# Fitting a nanobody to an HTH cro/C1-type domain-containing protein

A surface that mixes hydrophobic side chains, arginines and exposed backbone sets a binder a difficult chemical problem: it must cover the greasy parts without leaving polar groups cut off from both water and a partner. Our target, an HTH cro/C1-type domain-containing protein from Enterobacterales, presents such a surface. All structures and outcomes here are computed predictions, and none has been tested in the laboratory.

Target sequence: MKRSHDTVIINHRLINRQGNTVIGKRLRLARVNVGLTQAELGRQAGIDEESAGARVSQYEKETHAPDFKLVCRFAAVLDVPEAYFYAVDDDLATLILQYHRYKKNNPNSTLLITPQ

Starting nanobody: DVQLVESGGGLVQPGGSLRLSCAASGFTLSEYAMGWFRQAPGKEREFIGGITPLFGDTYYAVSVKGRFTISRDNSKNTLYLQMNSLRPEDTAVYYCAAGDDGPGRSANKYDYWGQGTLVTVSS

Predicted complex (target, then binder):
């Protein structure tokens, strides 16, 4: 096993030393879900029209990373929590989305989590 | 390779029911906008309904609303069309489609198509 002394744990869950991100796949799926092209998403998020499609394409391919302020604008356009874009765990991402939909439909309710 | 294969078509009496299946291979069905279309002889391809990838919300053409139901089983990578209260005018070849720019009601929103399955509604 070739691992650095401080940052690698080998088991059933590999710790990614590059800090893998999921913004690209999250952005694409949320965009396709609402029926926007990459150019349309970029424009609605405030990216200059001339580069909107190209920049969103680059973010979805993860050749460039959007800053957090731009991610928040994407989240607003796509009606998903900004946390969704950073949840590497697919189950957590799903839970974030379910909570989002639940609170929109039940703005005054309290979510109960059953103790284990 | 991306493939969509429809099945479950056949002959059914008016008022009857039929469930179509669309098996996807080469891609994860829930990552795409999925849709059902049909084409009767001599007619243009008609949108039936679709399902969004992220939330699985379904939407339908007015002609089938309340009679047809779209669902999916992600563990089988399969899309379904439950057709109830069938009428002779539902006779057509039914197509499953997947799109990268969906969802949408127009065929041009869909990039991958199955070969179709024939449904005949007749006495």
């Amino acid at each position: 096993m070739k691992r650095s002394h401080d940052t690698v744990i080998i088991n059933h869950r590999l710790i990614n030393r590059q800090g893998n991100t999921v913004i690209g796949k999250r952005l694409r799926l949320a965009r396709v879900n609402v029926g926007l092209t990459q150019a349309e998403l970029g424009r609605q998020a405030g990216i200059d029209e001339e580069s909107a499609g190209a920049r969103v394409s680059q973010y979805e391919k993860e050749t460039h990373a959007p800053d957090f302020k731009l991610v928040c604008r994407f989240a607003a356009v796509l009606d998903v929590p900004e946390a969704y874009f950073y949840a590497v765990d697919d189950d957590l991402a799903t839970l974030i989305l379910q909570y989002h939909r639940y609170k929109k439909n039940n703005p005054n309710s309290t979510l109960l989590i059953t103790p284990q | 390779d991306v493939q969509l294969v429809e099945s479950g078509g056949g002959l059914v009496q008016p008022g009857g029911s039929l469930r179509l299946s669309c098996a996807a291979s080469g891609f994860t069905l829930s990552e795409y906008a999925m849709g059902w279309f049909r084409q009767a002889p001599g007619k243009e391809r008609e949108f039936i309904g679709g399902i969004t990838p992220l939330f699985g919300d379904t939407y339908y053409a007015v002609s089938v609303k309340g009679r047809f139901t779209i669902s999916r089983d992600n563990s089988k990578n399969t899309l379904y069309l439950q057709m109830n209260s069938l009428r002779p005018e539902d006779t057509a070849v039914y197509y499953c489609a997947a799109g990268d720019d969906g969802p949408g009601r127009s065929a041009n929103k869909y990039d991958y198509w199955g070969q179709g399955t024939l449904v005949t509604v007749s006495s």

Numbering runs sequentially along each chain and follows no antibody scheme. At the start, the binder's CDR2 loop lays P53, L54 and F55 against target helices around L29, N33 and L97. Binder D57, D100 and D101 form salt bridges with target R101, R28 and R31, respectively. Each round makes replacements in the parent, the best design so far.

## Round 1: P to T at position 103

With P to T at position 103, in CDR3, computed binding goes up. Proline rests against target N33, V34 and G35, whereas threonine hydrogen-bonds to the backbone of target V32 through both its own backbone and its side chain. Proline has neither an NH nor a hydroxyl, so the gain plausibly comes from these polar groups. This variant becomes the parent.

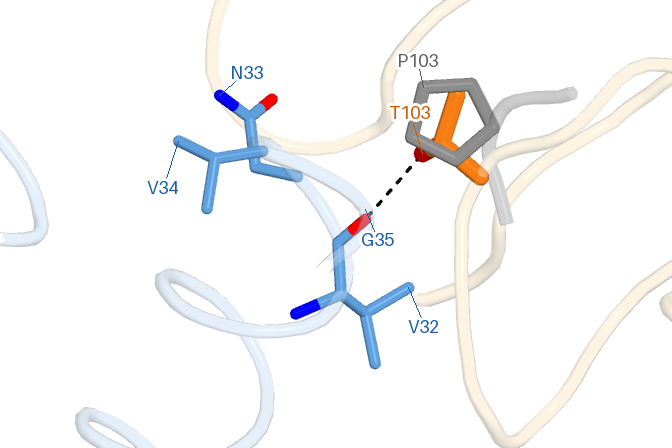
P to T at position 103, with the old side chain gray, the new one orange, and target V32, N33, V34 and G35 blue. Here and below, any dashes link polar atoms that lie close in one sampled model; a bond that most other predictions lack is treated as absent in the text.

## Round 2: G to A at position 56, T to S at position 103

Together, G to A at position 56 and T to S at position 103 are predicted to boost binding. Position 56 makes no lasting target contact either way. Serine trades threonine's bonds to target V32 for a backbone pairing with G35.

Elsewhere, binder P53 gains target V32, binder F55 gains target Q98, and binder L54 leaves target A30. The backbone bond from binder D100 moves from target R28 to R31. Neither replacement can be credited alone, and both carry forward.

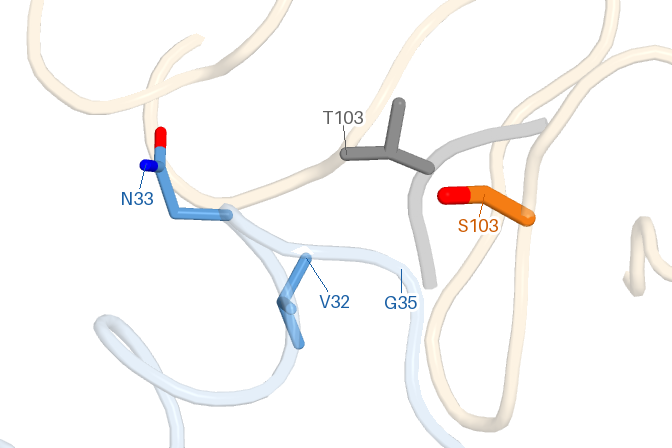
T to S at position 103, beside target V32, N33 and G35.

## Round 3: T to S at position 52, L to S at position 54

Combining T to S at position 52 with L to S at position 54 sharply reduces predicted binding. In the parent, T52 only grazes target N33, while L54 nestles against target L29, N33 and L97. The variant cannot be placed reliably. Lost hydrophobic packing is a likely cause, though the replacements are not separated. The parent stays.

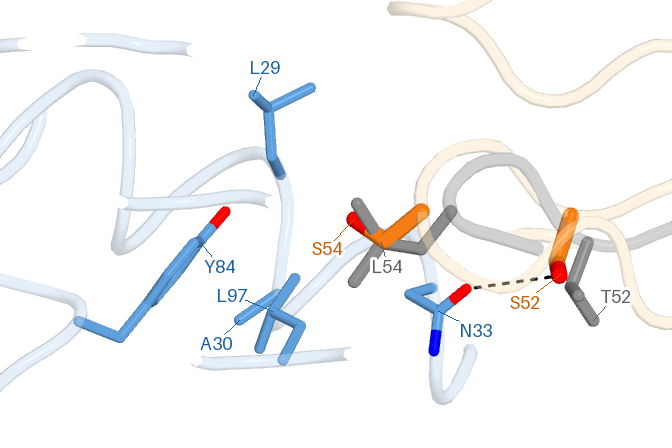
T to S at position 52 and L to S at position 54, near target L29, N33 and L97.

## Round 4: S to Y at position 103

The variant with S to Y at position 103 is predicted to bind more weakly. Tyrosine spreads over target V32 through G35 and hydrogen-bonds to the N33 backbone, but serine's backbone pairing with G35 disappears. Binder F55 also loses target Q98, and binder D100 its bond to target R31. The extra packing apparently does not repay these losses, so serine remains.

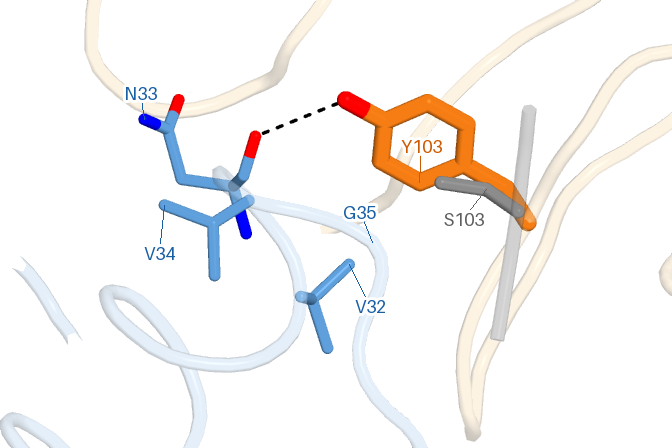
S to Y at position 103, with target V32 through G35.

## Round 5: E to Y at position 31, D to Y at position 57

E to Y at position 31 and D to Y at position 57 are jointly predicted to destabilize the complex severely. In the parent, E31 of CDR1 makes a backbone hydrogen bond to target R28, and D57 pairs with target R101. No dependable arrangement emerges for the variant, which is dropped. Tyrosine cannot keep that salt bridge, but either replacement could contribute.

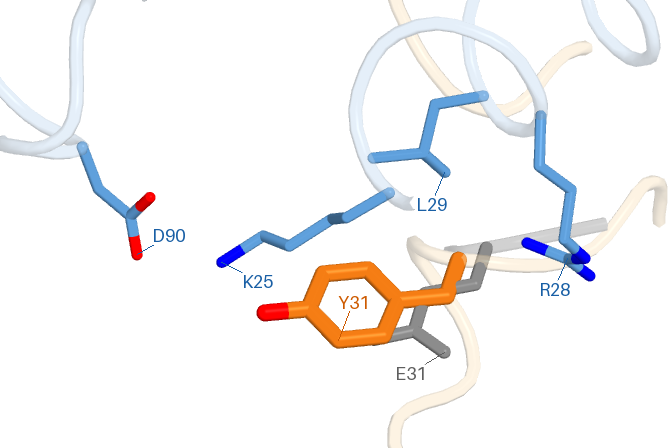
E to Y at position 31, near target K25, R28, L29 and D90.

## Round 6: D to N at position 101

After D to N at position 101, predicted binding is essentially unchanged. The salt bridge to target R31 becomes a hydrogen bond, while contact with target T37 and the bond to the Q38 backbone persist. This suggests that shape and hydrogen bonding matter more than charge at this CDR3 position. The parent keeps aspartate.

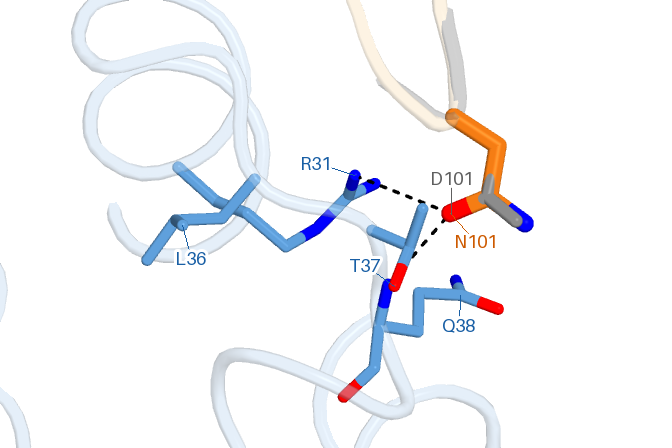
D to N at position 101, with target R31, L36, T37 and Q38.

## Round 7: L to T at position 54, D to Q at position 101

When L to T at position 54 accompanies D to Q at position 101, computed binding goes down steeply. The variant has no trustworthy placement and is set aside. Threonine may be too short and polar to span target L29 and L97, and glutamine may be too long for the space beside target R31. Their effects cannot be told apart.

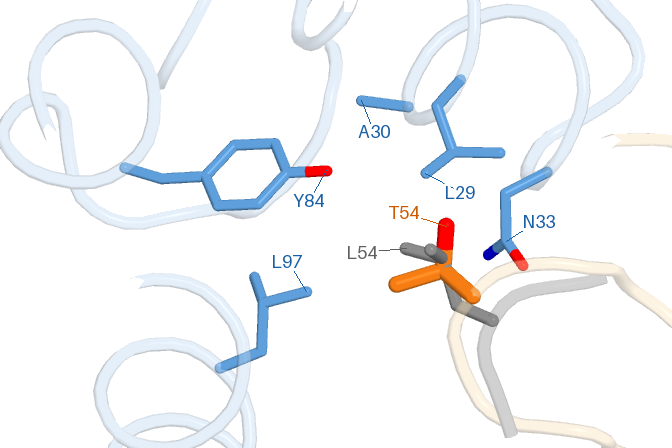
L to T at position 54, among target L29, N33, Y84 and L97.

## Round 8: D to R at position 57

D to R at position 57 is predicted to diminish binding greatly. Where aspartate forms a salt bridge with target R101, arginine brings a second positive charge close by. Binder S103 also loses its backbone bond with target G35, so the likely repulsion seems to be felt as far away as CDR3. Aspartate stays.

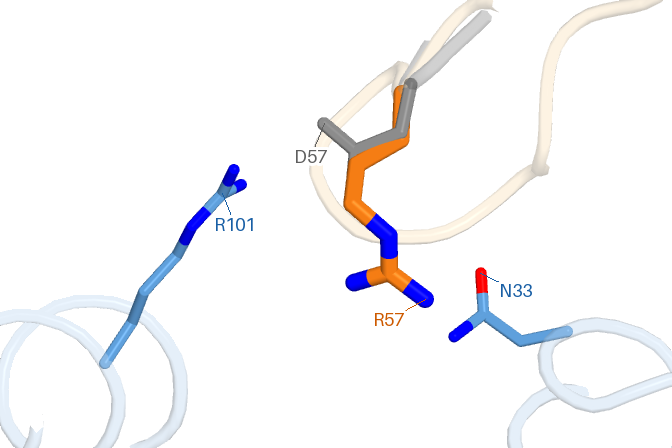
D to R at position 57, with target N33 and R101.

## Round 9: D to N at position 57, S to P at position 103

With D to N at position 57 and S to P at position 103, the nanobody is predicted to bind far more weakly. Asparagine loses the pairing with target R101 and finds no steady partner. Proline touches target G35 but lacks serine's backbone bond.

Among other shifts, binder F55 gains a backbone bond to target N33, while binder D100 loses one to target R31. Each replacement removes a polar link, so both may matter. Neither is kept.

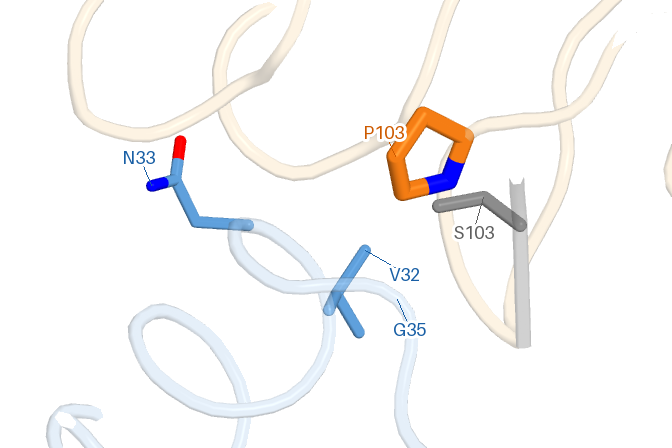
S to P at position 103, beside target V32, N33 and G35.

## Round 10: L to Y at position 54, F to H at position 55

L to Y at position 54, paired with F to H at position 55, leaves predicted binding much reduced. The parent's L54 and F55 both touch target L97, and F55 also covers target Q98 and R101. The variant's position is uncertain, but a bulkier residue at 54 and a more polar ring at 55 may spoil this fit. The parent stands.

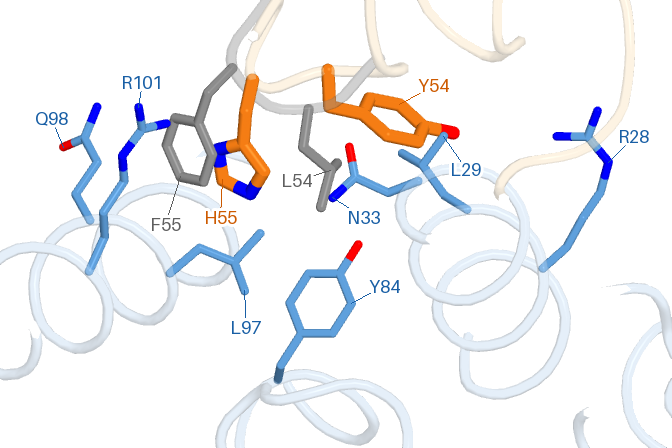
L to Y at position 54 and F to H at position 55, overlaid on the parent's pose near target L29, N33, L97, Q98 and R101.

## Round 11: A to L at position 33

For A to L at position 33, in CDR1, computed binding goes down. Either side chain only brushes target V32. Binder L54 picks up target A30 and binder F55 loses target Q98, hinting at a shift in CDR2, but the contacts do not clearly explain the result. Alanine is retained.

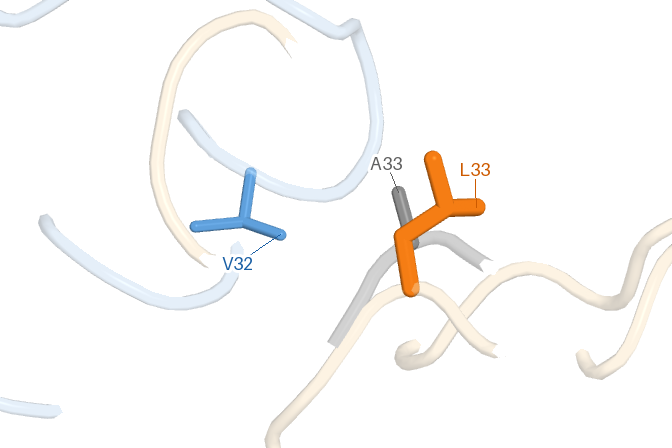
A to L at position 33, next to target V32.

## Round 12: D to F at position 101

Introducing D to F at position 101 is predicted to destabilize the complex strongly. The ring lies against target T37 and Q38 but cannot reproduce aspartate's bonds to R31 and the Q38 backbone. Backbone bonds from binder D100 and S103 vanish too. Since asparagine is tolerated here, lost hydrogen bonding or added bulk is a likelier cause than lost charge. Phenylalanine is discarded.

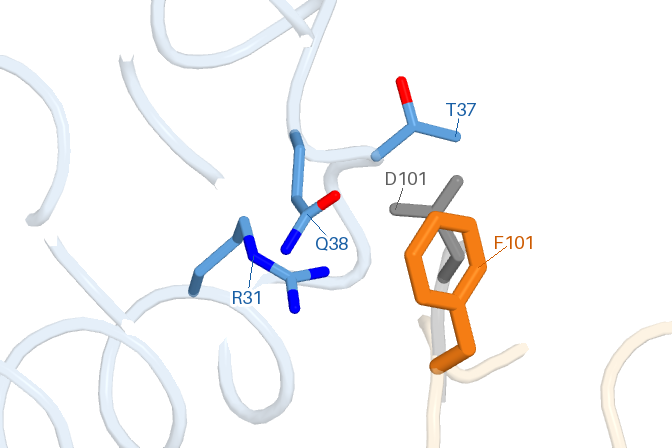
D to F at position 101, with target R31, T37 and Q38.

## Round 13: P to S at position 53

P to S at position 53 is predicted to diminish binding. Proline sits against target L29, V32 and N33, and serine exchanges that packing for hydrogen bonds to N33. Binder F55 also gains a bond to target N33 but loses Q98, and binder D100 loses its bond to target R31. Proline's fit and rigidity appear to outweigh the new bonds, and it stays.

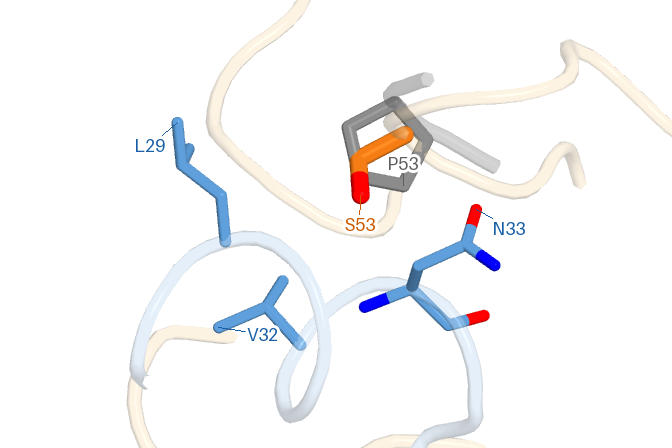
P to S at position 53, against target L29, V32 and N33.

## Round 14: L to H at position 54, D to A at position 101

Following L to H at position 54 and D to A at position 101, predicted binding is greatly reduced. No reliable complex is obtained, so we can only reason from the parent, which is kept. Histidine would bring polarity to target L29 and L97, while alanine's side chain cannot bond to target R31 or Q38. Either could be costly.

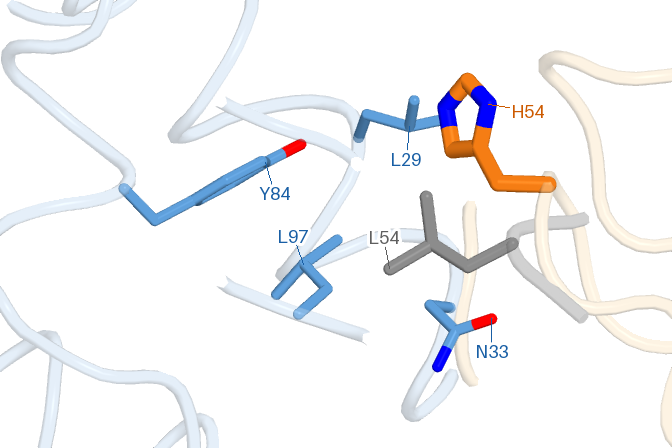
L to H at position 54, overlaid on the parent's pose with target L29, N33, Y84 and L97.

## Round 15: F to K at position 55

With F to K at position 55 alone, computed binding goes down sharply. The variant finds no convincing place on the target. Phenylalanine offers a broad, neutral face to target L97, Q98 and R101, whereas lysine would offer a thin chain and a positive charge near that arginine. Both differences probably count, and phenylalanine remains.

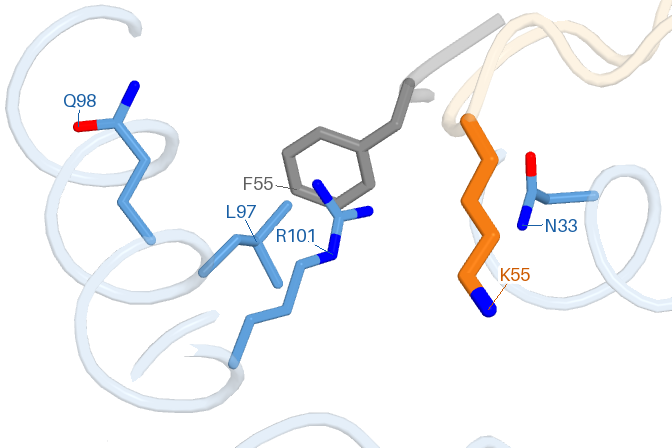
F to K at position 55, near target N33, L97, Q98 and R101.

## Round 16: P to A at position 53, S to Y at position 103

A nanobody carrying P to A at position 53 and S to Y at position 103 is predicted to bind much more weakly. Its placement is too uncertain to reveal contacts. The same tyrosine alone costs less in round 4, suggesting that removing proline's ring from target L29, V32 and N33 adds to the damage. Neither replacement carries forward.

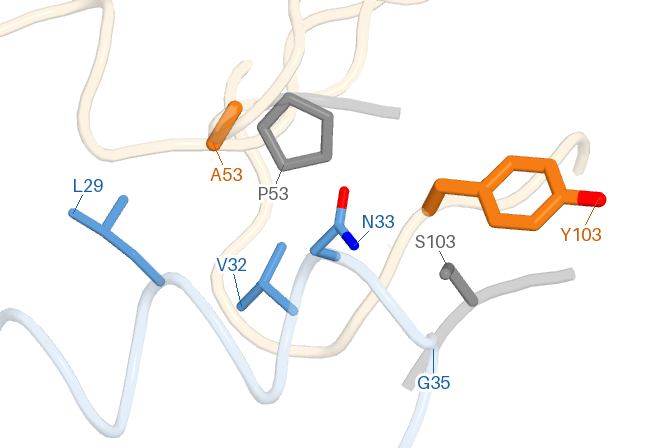
P to A at position 53 and S to Y at position 103, with target L29, V32, N33 and G35.

## Round 17: L to V at position 54

L to V at position 54 is predicted to diminish binding severely. Valine preserves the contacts with target L29 and N33, including the backbone hydrogen bond, but no longer reaches L97. Both side chains are hydrophobic, so this isolated replacement points to the importance of leucine's length and shape. Leucine is retained.

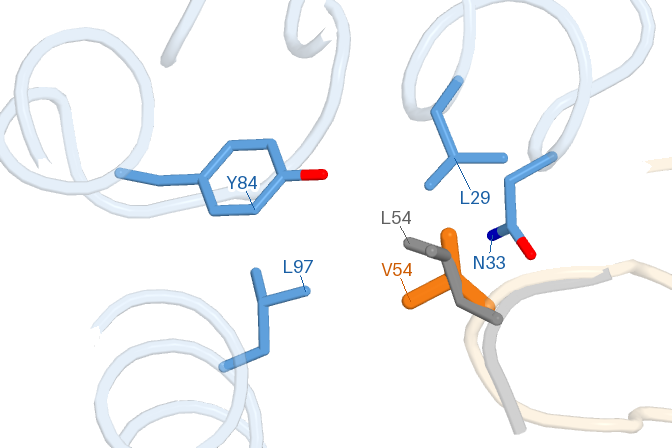
L to V at position 54, among target L29, N33, Y84 and L97.

## Round 18: E to W at position 31, S to Q at position 103

Pairing E to W at position 31 with S to Q at position 103 is predicted to destabilize the complex greatly. Tryptophan keeps the backbone bond to target R28. Glutamine bonds to the backbone of target N33, and the G35 pairing is lost. Binder P53 slips off target V32, and binder D101 approaches the like charge of target E60. The interface seems to shift, though which replacement drives this is unclear. Both are dropped.

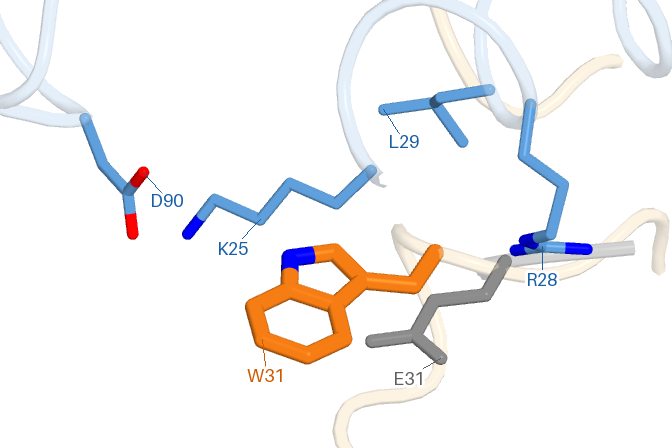
E to W at position 31, near target K25, R28, L29 and D90.

## Round 19: T to R at position 52

With T to R at position 52, the nanobody is predicted to bind more tightly. Threonine scarcely reaches target N33 in the parent, whereas arginine packs against it. No salt bridge appears, so the benefit may come from the longer side chain's reach. This replacement is kept.

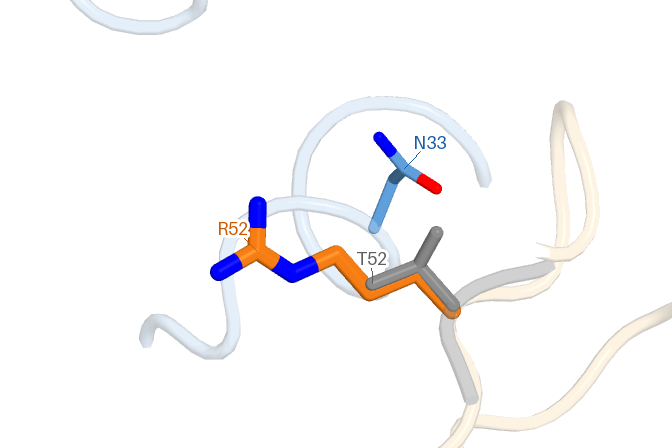
T to R at position 52, beside target N33.

## The resulting design

The round 19 variant is the best overall and is predicted to bind far more tightly than the starting nanobody. It carries T to R at position 52, G to A at position 56 and P to S at position 103, and its interface is modelled with confidence.

Final sequence: DVQLVESGGGLVQPGGSLRLSCAASGFTLSEYAMGWFRQAPGKEREFIGGIRPLFADTYYAVSVKGRFTISRDNSKNTLYLQMNSLRPEDTAVYYCAAGDDGSGRSANKYDYWGQGTLVTVSS

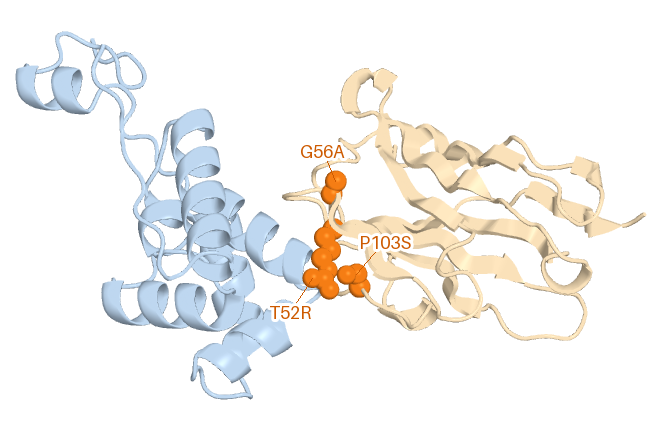
The whole final complex, with the target pale blue, the binder pale orange and the side chains that differ from the start as orange spheres.

## What this target wants from a binder

The predictions favor a closely fitted hydrophobic stretch in CDR2: proline at 53 against target L29 and N33, leucine at 54 reaching from target L29 to L97, and phenylalanine at 55 over target L97, Q98 and R101. Beside them, arginine at 52 adds packing against target N33.

Around this center, they favor polar partners for the target's arginines and backbone. Binder position 57 suits an aspartate facing target R101. Binder D100 pairs with target R28, although it is never varied. Binder position 101 accepts aspartate or asparagine beside target R31, and position 103 does best with a small polar residue that allows backbone pairing.

The predictions argue against shortening the leucine at 54, giving up the proline at 53, or placing positive charge at 55 or 57 near target R101. They also disfavor leucine at binder position 33 and the aromatic rings tried at 101 and 103, where new packing comes at the expense of existing hydrogen bonds.